# Substitutions in a minibinder against an acetyl/propionyl-CoA carboxylase subunit

A lysine flanked by two methionines, the classic biotin attachment motif, marked one edge of the site on the target, the alpha subunit of a Eubacteriales acetyl/propionyl-CoA carboxylase. The binder was a 94-residue helical protein. All structures and binding effects described here were predicted by computer, and none was measured.

Target sequence: MKRYNITVNGTAYDVTVEETDGSAAPVAAPAAAPAPKKAAAPAAPAGTQGGVKINAPMPGTIVDVKLAVGAKVTNGTVIAVLEAMKMENDVVASCDGTIASINVTKGQSVETGTLIATINA

Starting binder: GKGKISESELRKIVRKAIKTDSDDDYNAAAKGMTLFFEGDDLSAEEYRRKLDVLDELIDEAEKNMGKSENANYLYYTLKMWRKMVERMLEEAEQ

The predicted pose of the binder on its target:
Amino acid sequence: MKRYNITVNGTAYDVTVEETDGSAAPVAAPAAAPAPKKAAAPAAPAGTQGGVKINAPMPGTIVDVKLAVGAKVTNGTVIAVLEAMKMENDVVASCDGTIASINVTKGQSVETGTLIATINA
Amino acid sequence: GKGKISESELRKIVRKAIKTDSDDDYNAAAKGMTLFFEGDDLSAEEYRRKLDVLDELIDEAEKNMGKSENANYLYYTLKMWRKMVERMLEEAEQ
Repeated sequence: MKRYNITVNGTAYDVTVEETDGSAAPVAAPAAAPAPKKAAAPAAPAGTQGGVKINAPMPGTIVDVKLAVGAKVTNGTVIAVLEAMKMENDVVASCDGTIASINVTKGQSVETGTLIATINA
Repeated sequence: GKGKISESELRKIVRKAIKTDSDDDYNAAAKGMTLFFEGDDLSAEEYRRKLDVLDELIDEAEKNMGKSENANYLYYTLKMWRKMVERMLEEAEQ
């Protein structure tokens, strides 16, 4: 019996494989095979979306999320750090208000226009 | 359309976006900035020209801060690009 970590349709599984001669049908296919951990659903917004959107200004990778829902911000307050062109760039609030939702997670790849956060002004 | 954007087209798109609250206008300006300012292996002179464009647009965004949501957002986006282009210039001069 061997253990493998395999990826199926972008979902990783830690599986134990019993070797057969390759002609055996899948045998104990319980219809109740546990669903993989809920496939990475798009990150649901944490909180309720506000009226002011903070979008990614360029493609890159989120390397840190510095604030959470409920945090007070002012014009220029850093919300997250985006790595683009091998540099870390601060993504900041464009207005005063309160963070209503955070729509990205650390390590997430984004494109120009990807929603990062919303603010209730 | 994956072409480059001209300096005059970039200025037009950014100036329009500065005066609005439209997400579409902001995103168009942000994409235009990427097309215009993204680059590697450029000459120091080209990076200096790009910094001149950035300084002009930053000043325009700053003058409109508080008048539209996009003006504030573009101000910070332009400053972000200025930092990156300035770093690229420093590397090109070494």

Each mutant was made from the best design so far and compared with it. Substitutions always refer to the binder, whose second and fourth helices faced the target.

## The edge near target Ser94

The first mutant combined Met65→Arg and Asn72→His. Met65, in a loop, had grazed target Asn75, while Asn72 lay against target Ser94 and hydrogen-bonded to its backbone. Predicted affinity fell. Both replacements kept those contacts, but binder Tyr73 lost its backbone hydrogen bond to target Asn55, and binder Tyr76 left target Gly76, suggesting a shift of the fourth helix.

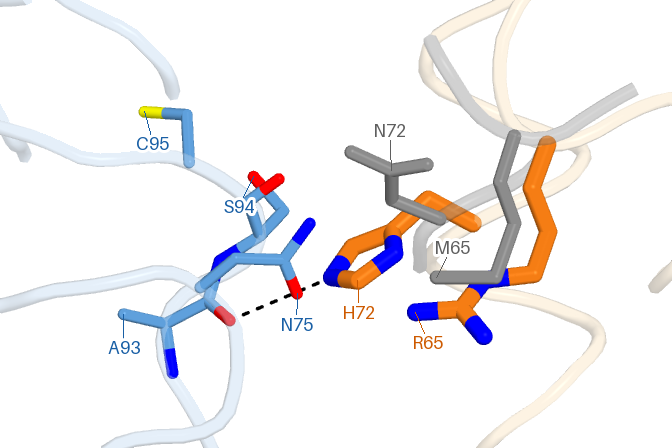
Asn72→His and Met65→Arg near target Asn75 and Ser94, with old side chains gray, new ones orange and target residues blue. The close-ups each come from a single predicted structure, whose polar contacts are dashed; the text follows the consensus of the predictions, so the two can differ.

Tyr73→Gln replaced a ring that touched target Ile54, Asn55 and Ser94 and bonded to the Asn55 backbone. Predicted affinity rose, and the substitution was carried forward. Glutamine hydrogen-bonded to the backbone of target Lys53 while still touching Ile54 and Ser94, and binder Tyr26 settled against target Asn55. A flexible amide probably suited this strand's exposed backbone better than a ring.

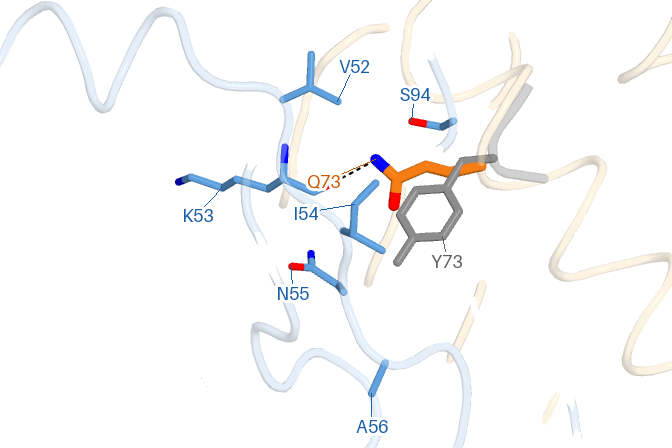
Tyr73→Gln beside target Lys53, Ile54, Asn55 and Ser94.

## The methionine patch

Thr34→Trp came with Met80→Ile. Thr34 had only skimmed target Pro57, Met58, Pro59 and Thr112, whereas Met80 rested on target Pro57, Met58 and Asn89. The pair was predicted to boost binding and was kept. Trp34 covered target Met58, Pro59 and Met85, and Ile80 retained Met58 and Asn89. The indole plausibly buried more nonpolar surface, although neither substitution was tested alone.

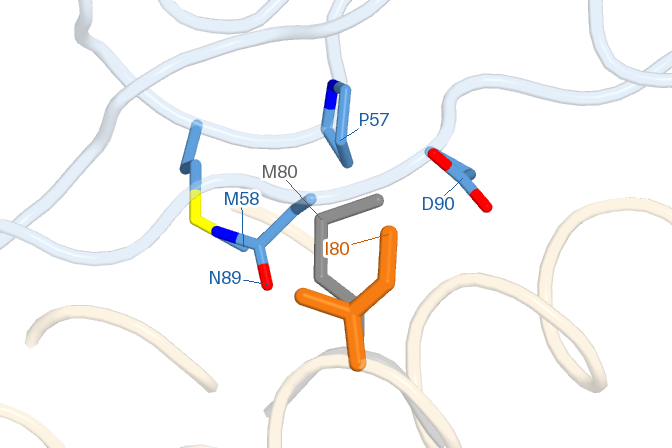
Met80→Ile near target Pro57, Met58 and Asn89.

Thr77→Arg and Met84→Leu altered the residues lying against target Pro57 and against target Met58, Met85 and Met87, respectively. Predicted affinity fell sharply. The mutant could not be placed reliably on the target, leaving no contacts to interpret, though arginine may have been too large for the space beside the proline.

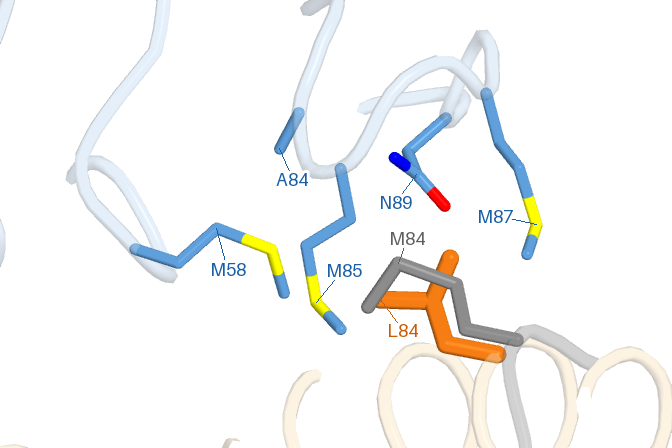
Met84→Leu near target Met58, Met85 and Met87.

## The stretch from target Lys53 to Pro57

In the mutant with Asp23→Glu and Trp81→Tyr, the original aspartate had formed a salt bridge with target Lys53, and the tryptophan had touched target Met58 and Met85. Predicted affinity rose, so both were retained. Glu23 kept the bridge and, like binder Asn27, gained a hydrogen bond to target Asn55. Tyr81 stayed against Met58 and bonded to the target's Pro57 backbone. Either the longer acid or the new hydroxyl could have been responsible.

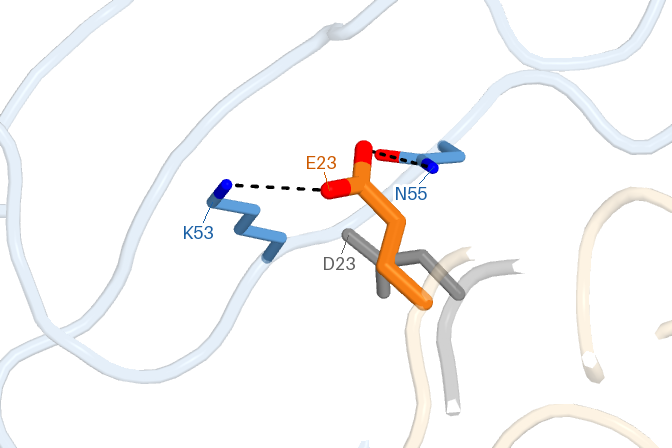
Asp23→Glu beside target Lys53 and Asn55.

Tyr26→Asn and Thr77→Asp changed side chains resting on target Asn55 and Pro57, respectively. Together they were predicted to diminish binding greatly. Asn26 hardly reached Asn55, and binder Glu23 lost its hydrogen bond there. Asp77 still met Pro57, where partly burying a charge was probably costly.

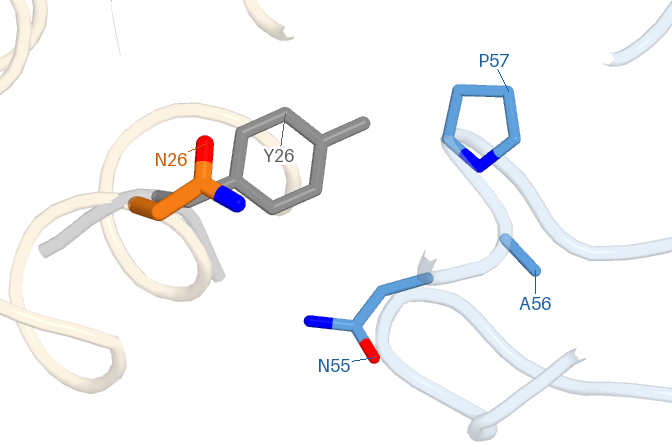
Tyr26→Asn near target Asn55, Ala56 and Pro57.

Gln73→Glu put a charge on the side chain bonded to the backbone of target Lys53. Predicted affinity fell. Glutamate bonded to the backbone of target Asn55 instead. An amide can both donate and accept hydrogen bonds while a carboxylate only accepts, which may explain the preference.

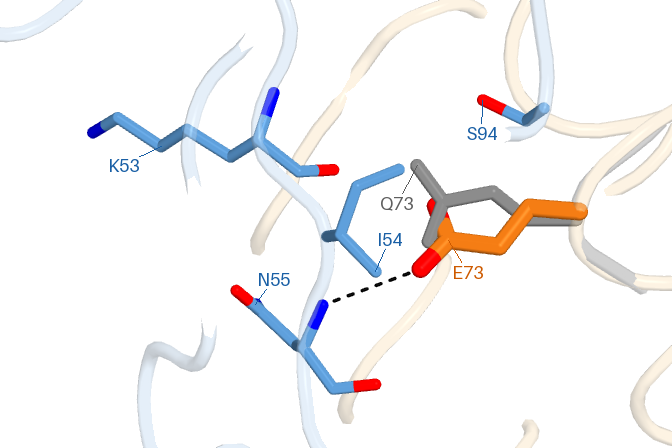
Gln73→Glu beside target Lys53, Ile54 and Asn55.

Another mutant carried Glu23→Gln, Asn72→Gly and Tyr81→Trp. The old residues had engaged target Lys53 and Asn55, Ser94, and Pro57 and Met58, respectively. The combination was predicted to diminish binding. Gln23 and Gly72 made only glancing contact, and Trp81 touched target Met58 and Met85 without bonding to Pro57. Polar contacts disappeared at all three positions, so no single cause stood out.

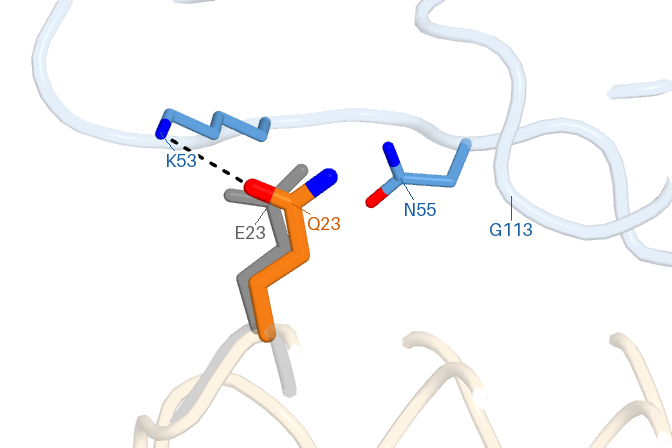
Glu23→Gln near target Lys53, Asn55 and Gly113.

## The surface around target Asn75 and Val92

Tyr76→Pro removed a side chain that lay across target Asn75, Gly76 and Val92 and hydrogen-bonded to Asn75. Predicted affinity dropped steeply. Proline reached only Val92 and, lacking a backbone NH, may also have distorted the fourth helix.

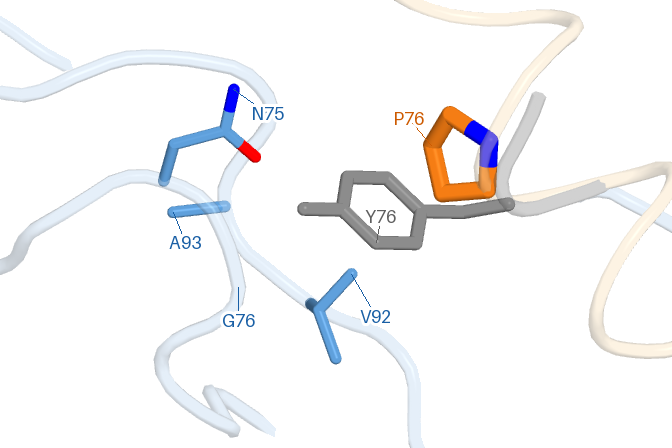
Tyr76→Pro near target Asn75, Gly76 and Val92.

Tyr76→Thr changed the same residue, together with Glu23→His and Gln73→Ser at positions that had bonded to target Lys53 and, for Glu23, Asn55. The predicted loss of affinity was large. His23 and Ser73 merely brushed the target, and Thr76 touched only target Ser94. These shorter side chains apparently could not reach their former partners.

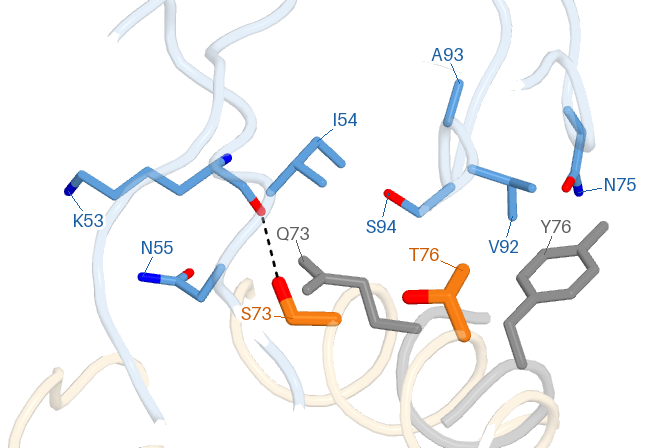
Tyr76→Thr and Gln73→Ser near target Lys53, Asn55, Asn75, Val92 and Ser94.

## The central face and the supporting scaffold

Glu23→Tyr, Tyr26→His and Met84→Ile replaced residues touching target Lys53 and Asn55, Asn55, and Met85, respectively. Predicted affinity fell. Tyr23 gave up the salt bridge but bonded to the backbone of target Gly113, His26 bonded to Asn55, and Ile84 touched target Met58, Met85 and Met87. With so much contact retained or gained, the cause was unclear.

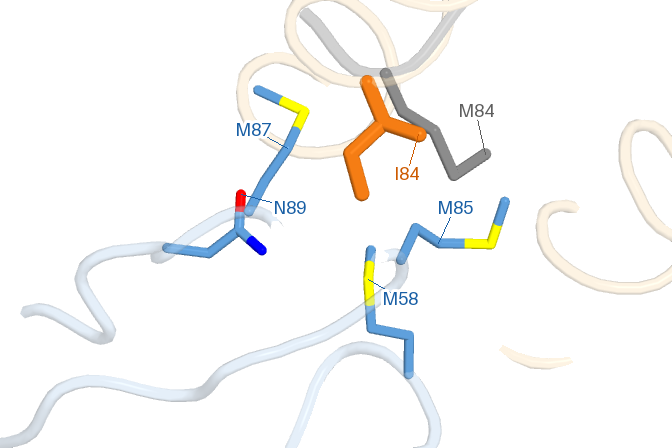
Met84→Ile among target Met58, Met85, Met87 and Asn89.

Thr77→Ser and Ile80→Val each removed one carbon, from side chains resting on target Pro57 and on target Met58 and Asn89, respectively. This mutant was predicted to diminish binding. Val80 kept both partners, but Ser77 scarcely met Pro57, suggesting a looser fit at the center.

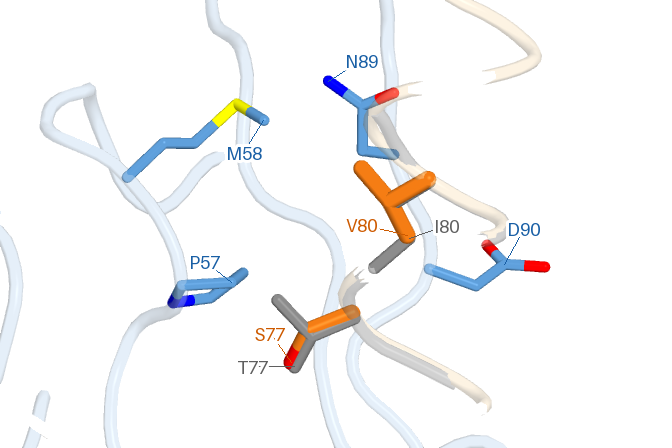
Ile80→Val and Thr77→Ser near target Pro57, Met58 and Asn89, with the old binder overlaid on the new pose.

Lys2→Pro, Ser8→Ala and Lys50→Arg lay in the opening loop, first helix and third helix, where none had steady contact with the target. Predicted affinity rose, and all three were carried forward. The new residues also stayed clear of the target, so contacts offered no explanation. An effect on the fold was possible, since alanine favors helices.

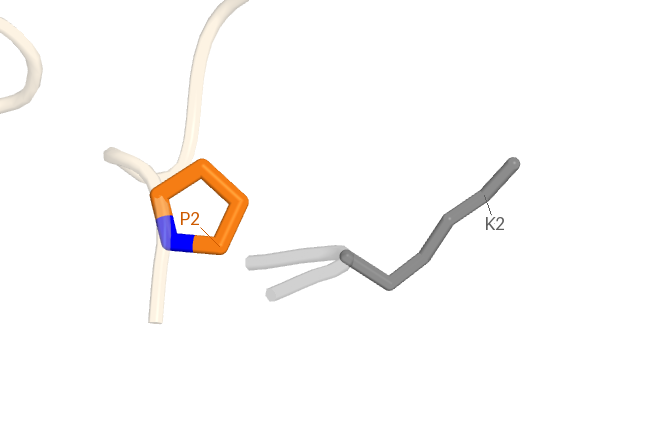
Lys2→Pro, with the old binder overlaid on the new pose and no target residue close enough to show.

## Contacts along target Asn55 and Pro57

Gln73→Phe was paired with Tyr81→Phe. Gln73 now touched target Ile54 and bonded to the backbones of target Lys53 and Asn55, while Tyr81 touched target Met58 and bonded to the Pro57 backbone. Predicted affinity fell substantially. Phe73 moved to Pro57 and Phe81 kept only Met58. Neither ring could form the old hydrogen bonds, a likely reason for the decline.

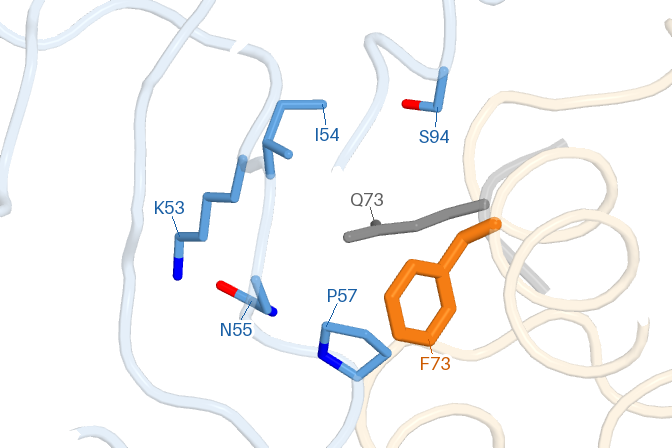
Gln73→Phe near target Lys53, Asn55 and Pro57.

Glu23→Asn neutralized the side chain that formed a salt bridge with target Lys53 and a hydrogen bond with target Asn55. Predicted affinity was essentially unchanged, and glutamate stayed. Asparagine still touched Lys53 and bonded to Asn55. The salt bridge therefore seemed dispensable, making lost charge alone an unlikely explanation for earlier declines involving this position.

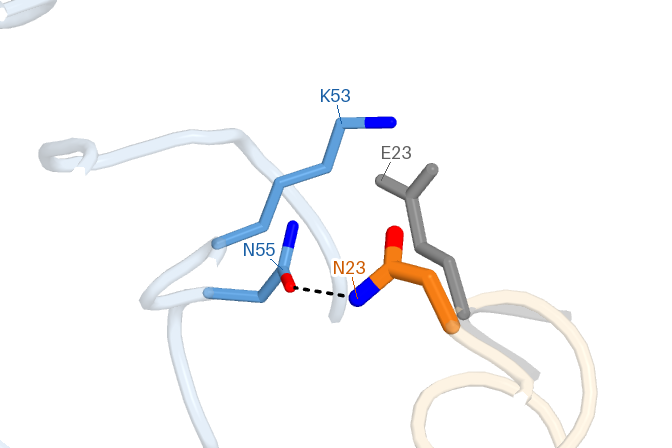
Glu23→Asn beside target Lys53 and Asn55.

Ile80→Met and Tyr81→Phe altered neighbors that both touched target Met58, with Ile80 also meeting target Asn89 and Tyr81 bonding to the target's Pro57 backbone. They were predicted to diminish binding severely. Met80 added contact with Pro57, but Phe81 again lacked the hydrogen bond. Both Phe81 mutants thus pointed to the hydroxyl, although neither isolated it.

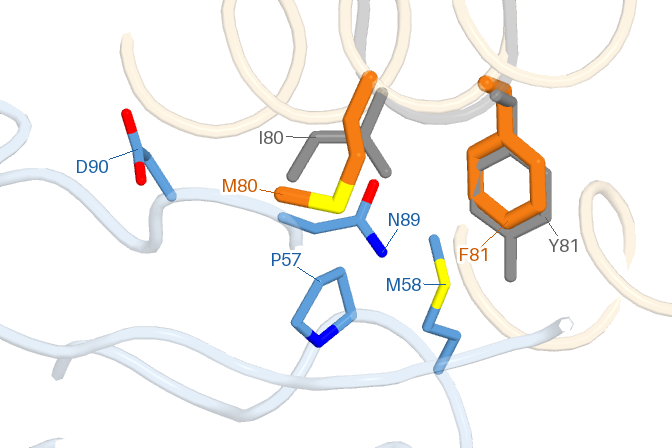
Ile80→Met and Tyr81→Phe near target Pro57, Met58 and Asn89.

Thr77→Ile enlarged the residue lying against target Pro57. Predicted affinity fell sharply. Isoleucine still touched the proline, but binder Glu23 and Asn27 both lost their hydrogen bonds to target Asn55. The added bulk may have nudged the binder out of position, or the threonine hydroxyl may have mattered.

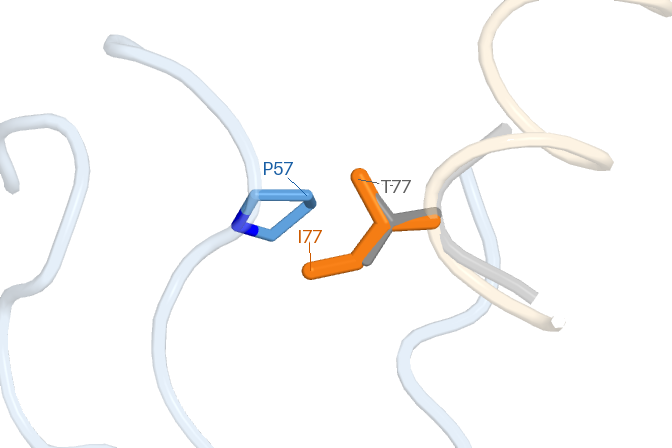
Thr77→Ile beside target Pro57.

## The complete interface

The best design overall contained Lys2→Pro, Ser8→Ala, Asp23→Glu, Thr34→Trp, Lys50→Arg, Tyr73→Gln, Met80→Ile and Trp81→Tyr. Its predicted affinity was far above the starting binder's, and its interface was modelled with confidence.

Final binder: GPGKISEAELRKIVRKAIKTDSEDDYNAAAKGMWLFFEGDDLSAEEYRRRLDVLDELIDEAEKNMGKSENANQLYYTLKIYRKMVERMLEEAEQ

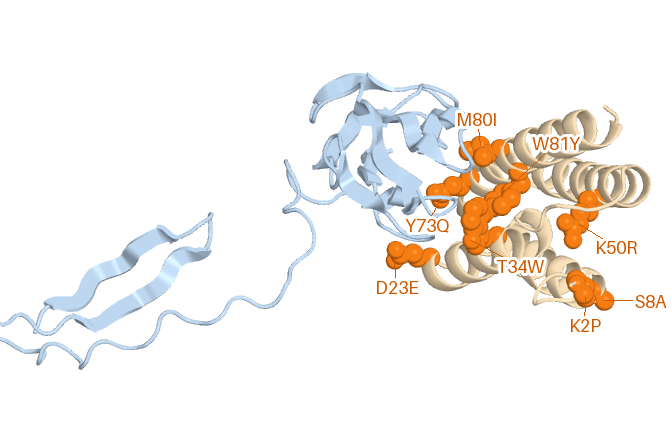
The final complex, with the target pale blue, the binder pale orange and side chains that differ from the start as orange spheres.

The predictions favored nonpolar cover over target Met58, Pro59 and Met85, supplied by binder Trp34, Ile80 and Met84, with hydrogen bonds around it. Along target Lys53 to Asn55, they favored a neutral amide at binder position 73 and a hydrogen-bonding glutamate or asparagine at 23, beside Tyr26 and Asn27. Tyrosine suited position 76, over target Asn75 and Val92, and position 81, where its hydroxyl reached the target's Pro57 backbone. Binder Asn72 held target Ser94, while binder Lys83 and Arg87 bonded along the target's methionine hairpin, though these last two were never varied.

Target Pro57 appeared to need a close fit from binder Thr77, since every mutant with a larger, smaller or charged residue there lost predicted affinity. The predictions also argued against rings or an acid at 73, proline or a short side chain at 76, and phenylalanine at 81. Of these unfavorable substitutions, only Gln73→Glu, Tyr76→Pro and Thr77→Ile were made alone, and together with Tyr73→Gln they gave the firmest guidance.